# Nanobody recognition of a glutaredoxin-like domain

The target was a glutaredoxin-like domain from Corynebacterium.

Target sequence: MRRVELMVRESCGSCARVAEQIAPVVAKHGASLSLVDVDKAADPELAMEYGDRLPVVVIDGEEFACWEVDNEDLAAELR

Starting nanobody, numbered sequentially along the chain: QVQLQESGGGLVQPGGSLRLSCAASGTIVSESFMGWYRQAPGKERELVASIFLGNITRYAESVEGRFTISRDNVKNTLYLQMNSLKPEDTAMYYCRDLIKDSWGQGTQVTVSS

In silico complex, binder last:
């Protein structure tokens, strides 16, 4: 099962929009989706690496996209 | 395993109010993307309201200004306050964790004179 993580922040309206956009695609392809709040994560490196580029989609530990996500590209990646 | 249990539905006259509750386990409502959906007979299930981290909310146009989504983090419970109810709000209402793709069993709301 592929693991999709969305790097987010509480004050990020575009994070909410992207989460809503990708959730049906992730579910349709049987992948898992989780939200990772970069400010509350145990790893302080997450806020440093991703905090200026939110939201960030990470798949199986590798960055797939930031700011915007093309659902067709995401679906192809999860096939 | 995520479990969602809705309650608070019932029969109400037009213009009335109801408050729906969704008790959650296996997920933390304050750390997820939660929503209320509804399905009327013969229609597709539709989003009514959603709440993201930091209390970022969205509403369907048909309910905006009348419904309010909220949560109680201590009780791990999602709410939908429904005011100024109309017959077209009649539907089965479902609680959903949008991230875990988990659904409750639903609670019926019937608005009829």
């Amino acid at each position: 099962m592929r693991r999709v993580e969305l790097m987010v922040r509480e004050s990020c309206g575009s994070c909410a929009r992207v989460a809503e956009q990708i959730a049906p695609v992730v579910a349709k392809h049987g992948a898992s989706l989780s939200l990772v709040d970069v400010d509350k994560a145990a790893d302080p490196e997450l806020a440093m690496e991703y905090g200026d580029r939110l939201p960030v989609v990470v798949i199986d530990g590798e960055e797939f996209a930031c700011w915007e996500v093309d659902n067709e590209d995401l679906a192809a990646e999860l096939r | 395993q995520v479990q969602l249990q809705e309650s608070g539905g019932g029969l109400v006259q037009p213009g009335g109010s109801l408050r729906l509750s969704c008790a959650a386990s296996g997920t933390i409502v304050s750390e997820s993307f939660m929503g209320w959906y509804r399905q009327a007979p013969g229609k597709e299930r539709e989003l009514v309201a959603s709440i993201f981290l930091g209390n970022i909310t969205r509403y369907a146009e048909s309910v905006e200004g009348r419904f309010t989504i909220s949560r109680d983090n201590v009780k791990n419970t999602l709410y939908l306050q429904m005011n100024s109810l109309k017959p077209e709000d009649t539907a089965m209402y479902y609680c959903r964790d949008l991230i875990k793709d988990s659904w409750g069993q639903g609670t019926q709301v019937t608005v009829s004179s």

All structures and binding outcomes described here were computed, not measured.

## CDR3 and CDR2 along the target's strands

The mutant I99V, D101N was predicted to diminish binding relative to the starting design, which remained the incumbent. In CDR3, the shorter V99 still lay against target strand residues L33 and L35, and N101, though now uncharged, still met target A27. These unchanged contacts did not explain the loss.

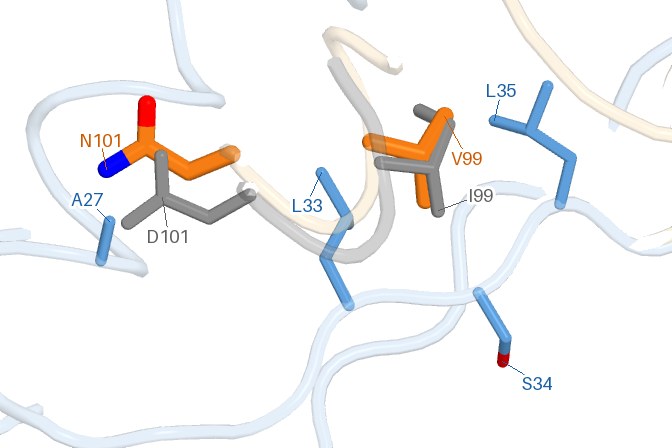
I99V and D101N beside target A27, L33, S34 and L35, with old side chains gray, new ones orange and target residues blue. Each close-up shows one of several predicted models, with close polar atoms joined by dashes; the text goes by what most predictions agree on, which may be fewer bonds.

With F52Y and I99N, predicted affinity decreased sharply. F52 in CDR2 had nestled among target V8, C15, A16 and L35, while I99 had covered target L33 and L35. The mutant could not be placed reliably. Both mutations added polar groups where the target was nonpolar, a plausible cost.

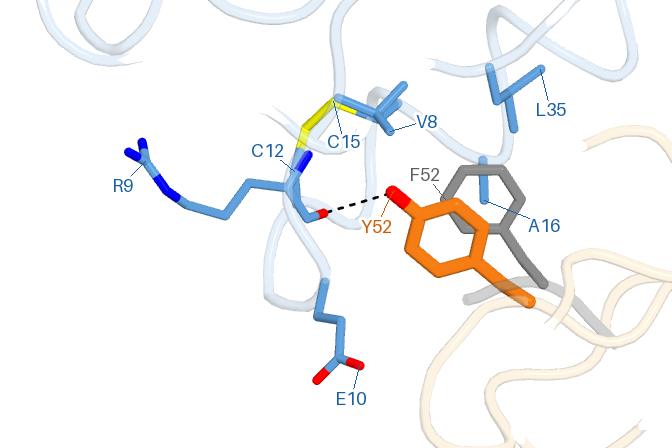
F52Y among target V8, C15, A16 and L35.

S32N with L53R was strongly disfavored by the calculation. Binder S32 had only grazed target L35, whereas L53 had rested on both target E10 and L35. An arginine might seem a natural partner for that glutamate, but no dependable binding mode emerged to support such a pairing.

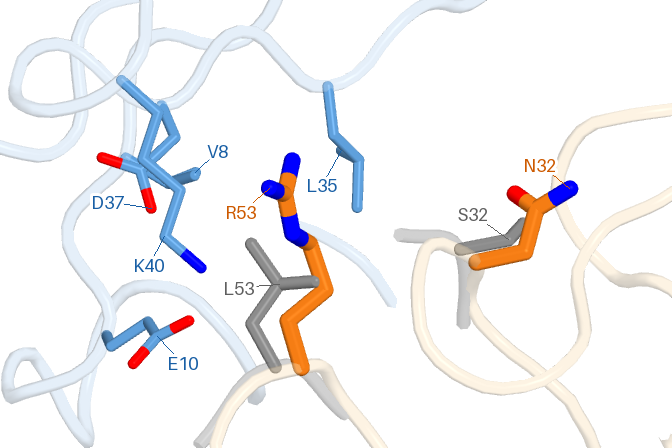
L53R and S32N near target V8, E10, L35 and D37.

R58K and I99M together gave a predicted loss. The salt bridge from R58 in CDR2 to target helix residue E20 dwindled to a glancing contact, although lysine kept the charge. M99 retained target L33 and L35 as neighbors, so the lost bridge was the more visible suspect, though neither mutation was tested alone.

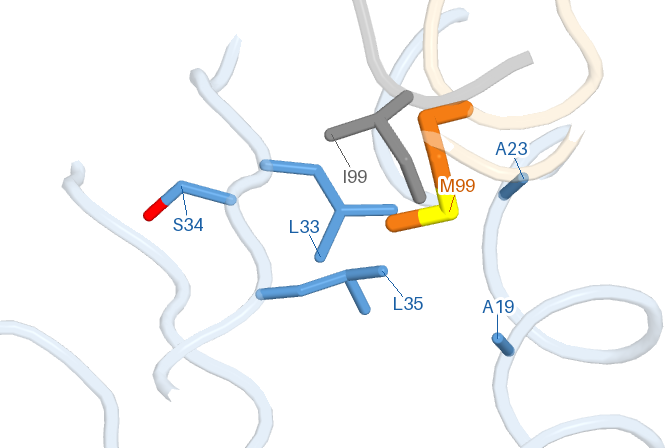
I99M between target A19, A23, L33 and L35.

## The target's cysteine loop and adjoining helix

The mutant F33Y, I56R was predicted to boost binding and became the incumbent. In CDR1, Y33 kept the contact with target A16 but gave up target A19. In CDR2, I56 had merely skimmed the target loop at E10, C12 and G13, whereas R56 hydrogen-bonded to the backbone of E10 and C12. Arginine is a long donor well suited to exposed carbonyls, which may explain the gain, although Y33 could have shared in it.

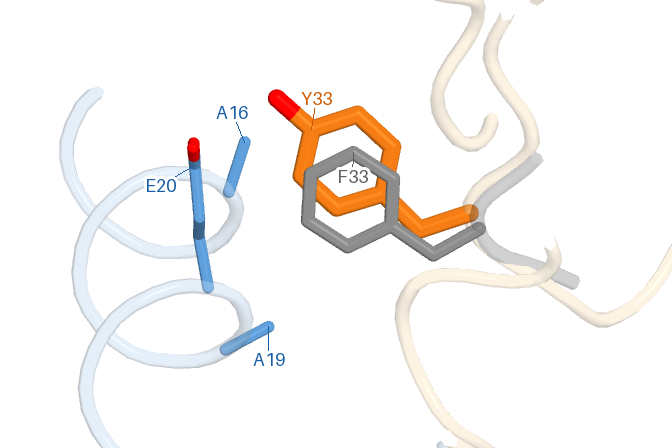
F33Y facing target A16, A19 and E20.

Predicted affinity increased with L98I and I99V, and both were carried forward. I98 lay against target E20 as leucine had, and V99 preserved the contacts with target L33 and L35, leaving no evident cause. Because I99V had earlier been part of a losing pair, the companion mutation or the altered background probably mattered.

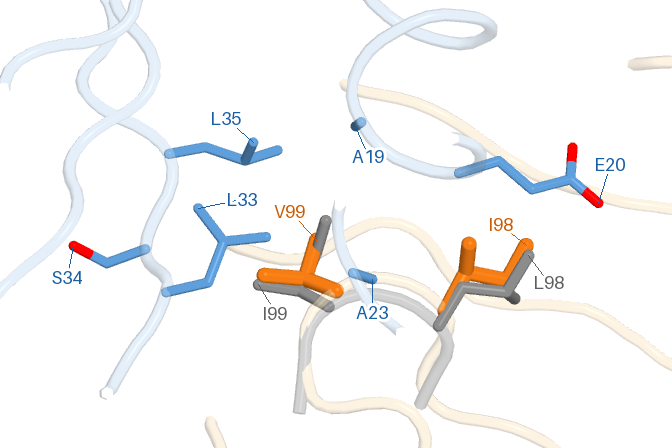
L98I and I99V beside target E20, A23, L33 and L35.

## CDR2 between strand and helix

Combining E31I with F52L produced a large predicted loss. Binder E31 had been marginal to target L35, while F52 had spanned target C15, A16 and L35. Leucine may have been too small to replace the ring, but the mutant's placement was too uncertain to show this.

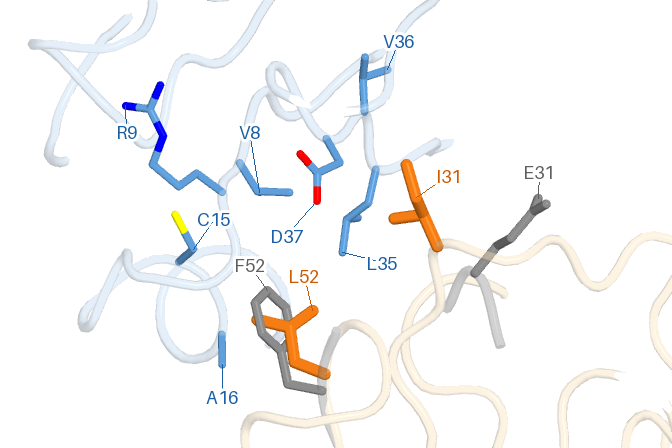
F52L and E31I near target V8, C15, A16 and L35.

The calculation disfavored F52Y with R96Y. Y52 touched target E10 and A16 but no longer C15 or L35, suggesting that its hydroxyl fitted the nonpolar patch poorly. Y96 lacked even the faint contacts of R96 with target E20 and P24. Binder Y33 gained packing and a hydrogen bond with target E20, while R56 lost its bond to target C12.

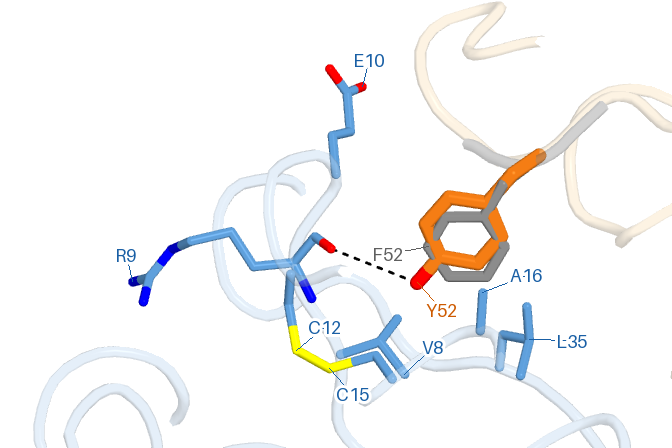
F52Y with target E10, C12, C15, A16 and L35.

L53P and G54R were predicted to diminish binding greatly. In the incumbent, L53 leaned on target L35 and G54 brushed target E10, but the mutant found no credible docking position. Introducing proline and removing glycine both restrict the backbone, so the CDR2 turn may have been distorted.

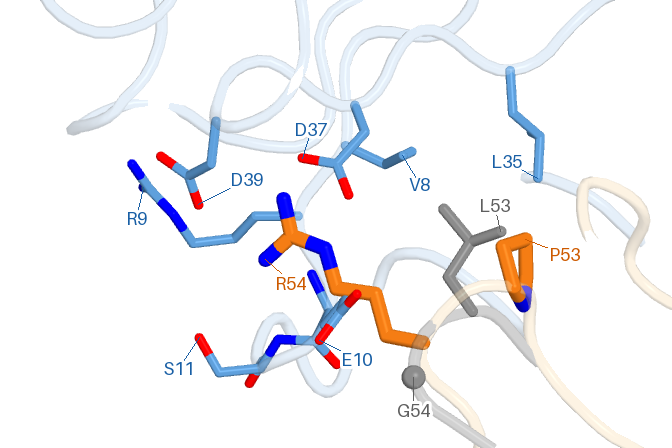
L53P and G54R, laid onto the earlier design's pose, near target R9, E10, S11 and L35.

## The edges of the site: target loop and helix

N55S with D101Y brought a predicted gain, making this mutant the incumbent. N55 had had no consistent partner, but S55 hydrogen-bonded to target E10. Where D101 had scarcely reached target A23, P24 and A27, Y101 lay across them, and such small nonpolar helix residues make a suitable shelf for an aromatic ring. Binder F52 and L53 also picked up target V8. Either mutation, or both, could have been responsible.

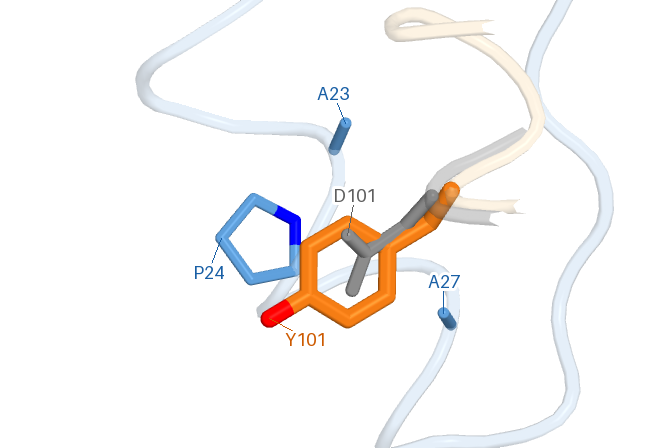
D101Y over target A23, P24 and A27.

For K100Y with Y101F, predicted affinity decreased steeply. K100 had hydrogen-bonded to the backbone of target L33, but Y100 made no lasting contact, and F101 kept target P24 and A27 while losing A23. Binder L53 exchanged target L35 for R9. The salt bridge that the incumbent's R96 by now made with target E20 also disappeared.

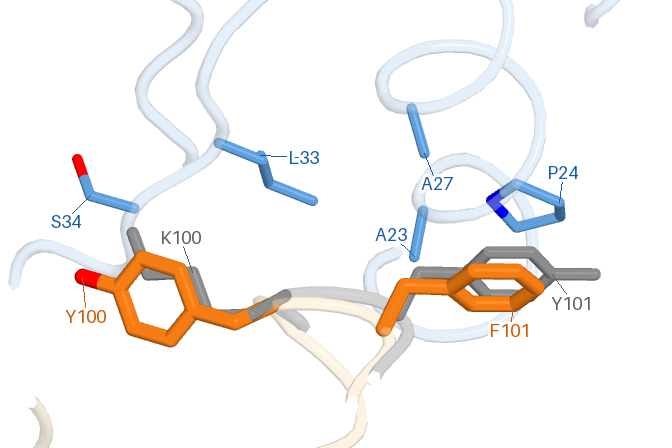
K100Y and Y101F beside target A23, P24, A27 and L33.

## The central face and its polar neighbors

The mutant Y33E, V99T was heavily disfavored by the calculation. Y33 had contacted target A16, and V99 the target strand from L33 to L35, but neither replacement held a partner. The nanobody shifted, parting L53 from target L35 and both R96 and I98 from target E20. Added polarity probably suited this surface badly, and the new glutamate may have been repelled by target E20.

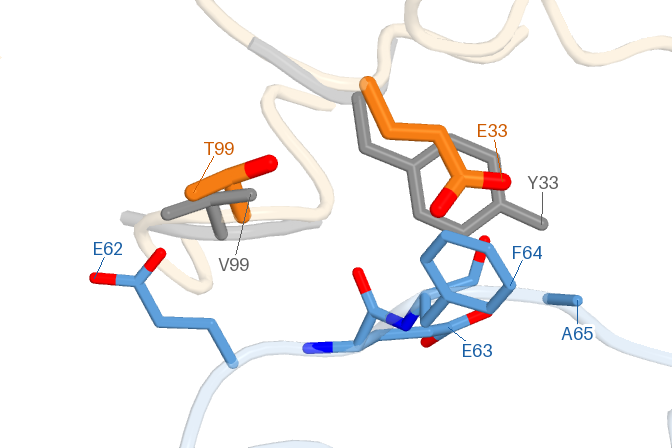
Y33E and V99T, with the old binder laid onto the new pose, near target E62, E63, F64 and A65.

R56H and V99W led to a large predicted loss. W99 kept valine's contacts and reached further, to target L6, A19 and I22. Yet the shorter H56 lost the backbone bonds to target E10 and C12. Binder F52 also left target L35, Y101 left target A23, and the R96 salt bridge broke. The bulky indole may have won its contacts at its neighbors' expense.

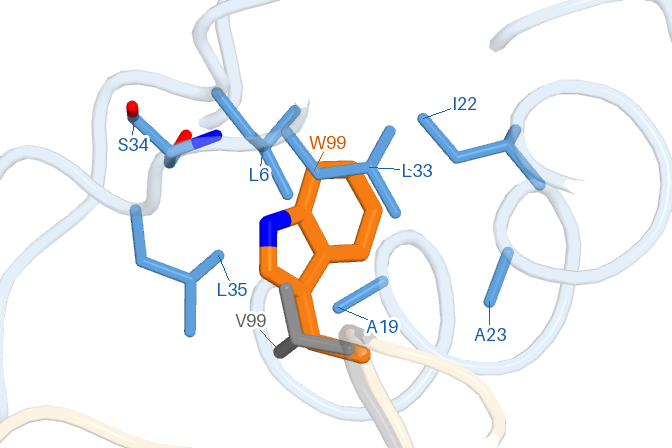
V99W among target L6, A19, I22, L33 and L35.

I98D with Y101W was predicted to diminish binding severely. Unlike I98, D98 did not rest on target E20 and only grazed target A23. W101 covered target A23 and P24 but not A27. Binder L53 gained target R9, while R96 lost its salt bridge, perhaps because a new carboxylate nearby disturbed the charge pairing.

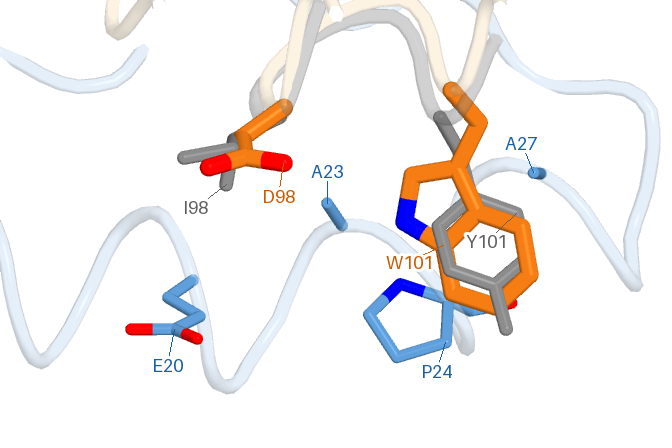
I98D and Y101W along target E20, A23, P24 and A27.

## Hydrogen bonds to the target's backbone

Predicted affinity decreased with R56K and K100E. K56 stayed loosely near the target loop without arginine's backbone bonds. E100 likewise lost the bond to target L33, and V99 slipped from target S34. Positive charge alone evidently did not reproduce the contacts of R56, whose guanidinium group can donate in several directions.

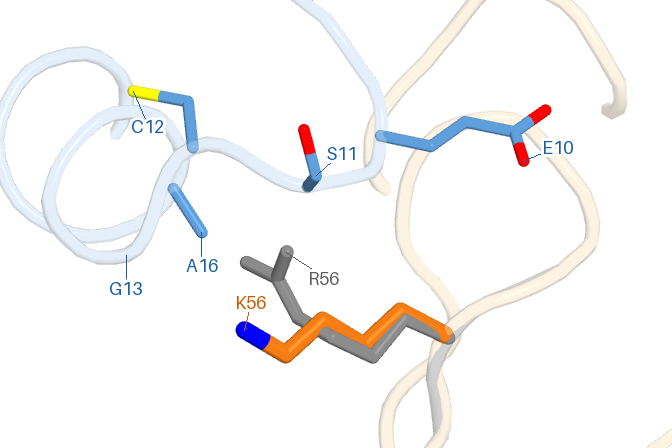
R56K beside target E10, S11, C12 and G13.

The calculation strongly disfavored Y33M with K100Y. M33 still met target A16, but Y100 reduced the bond with target L33 to a passing touch. Binder S55 lost its bond to target E10, and R56 lost its bond to target C12 while settling against G13. R58 replaced R96 as the salt-bridge partner of target E20. Both mutants carrying K100Y thus fared badly, though neither isolated it.

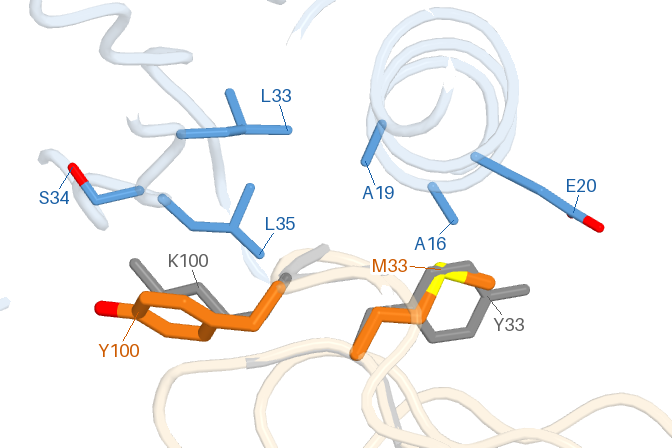
Y33M and K100Y near target A16, E20, L33 and S34.

## CDR2 around target E10 and L35

Pairing F52L with R96V resulted in a large predicted loss. Of the ring's partners, L52 retained only target A16, and V96 could not bridge to target E20. Binder L53 lost target E10 and L35, and S55 lost its hydrogen bond. Y33 gained a bond to the backbone of target A16 and contacts with A19 and E20, apparently too little to compensate.

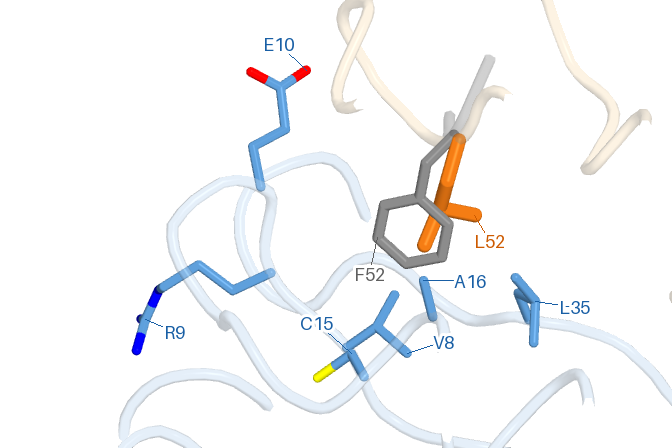
F52L among target V8, E10, C15, A16 and L35.

With E31I and S55P, predicted affinity decreased greatly. I31 gave up a slight contact with target L35. P55 sat against target E10 but, lacking a donor, could not keep serine's hydrogen bond. Binder F52 and L53 both left target L35, L53 gained target R9, and V99 lost target S34, consistent with proline reshaping CDR2.

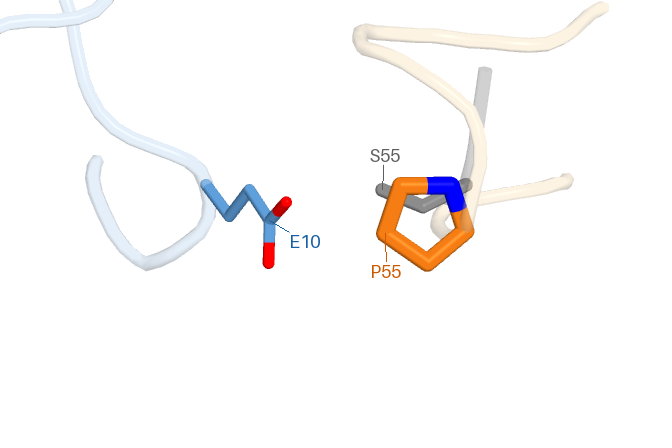
S55P next to target E10.

L53T and Y101S were predicted to diminish binding drastically. L53 had touched target V8, E10 and L35, and Y101 had covered target A23, P24 and A27. The mutant yielded no trustworthy arrangement, possibly because small polar side chains removed nonpolar surface from both CDR2 and CDR3.

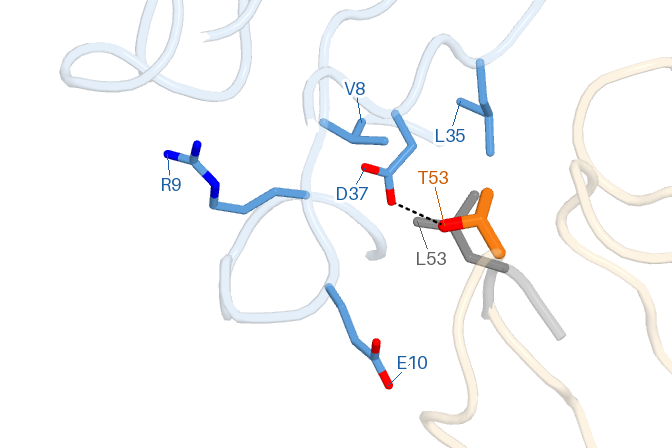
L53T near target V8, E10 and L35.

## The whole interface

The best design carried F33Y, N55S, I56R, L98I, I99V and D101Y. It showed a large predicted gain over the start, and its interface was modelled with confidence.

Final sequence: QVQLQESGGGLVQPGGSLRLSCAASGTIVSESYMGWYRQAPGKERELVASIFLGSRTRYAESVEGRFTISRDNVKNTLYLQMNSLKPEDTAMYYCRDIVKYSWGQGTQVTVSS

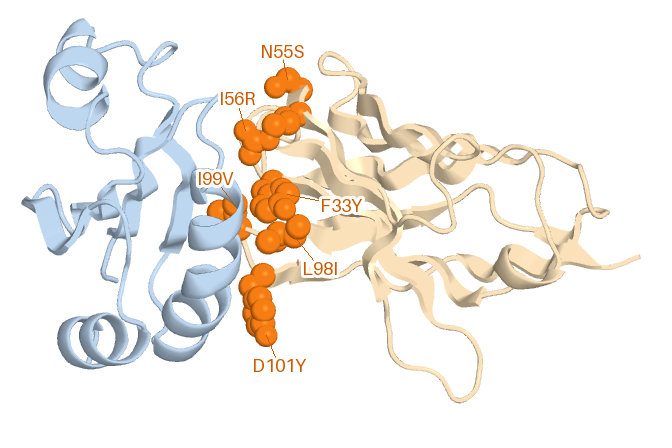
The final complex, with the target pale blue, the binder pale orange and side chains that differ from the start as orange spheres.

The predictions favored a nonpolar center gathered around target L35. Binder F52 also reached target V8, C15 and A16, L53 met target V8 and E10, and a compact V99 lay along target L33 and S34. On the target helix, the favored design set Y33 against A16, I98 against E20, and Y101 across A23, P24 and A27.

Around this center, the predictions favored well-placed polar groups: binder S55 bonding to target E10, R56 to the target loop's backbone, K100 to the backbone of target L33, and R96 pairing with target E20.

Because mutations came in pairs, individual preferences remained inferences. On that footing, the predictions argued against tyrosine or leucine at binder position 52, proline in the CDR2 turn, acids at 33 or 98, polar or very bulky residues at 99, and replacement of L53, R56, R96, K100 or Y101.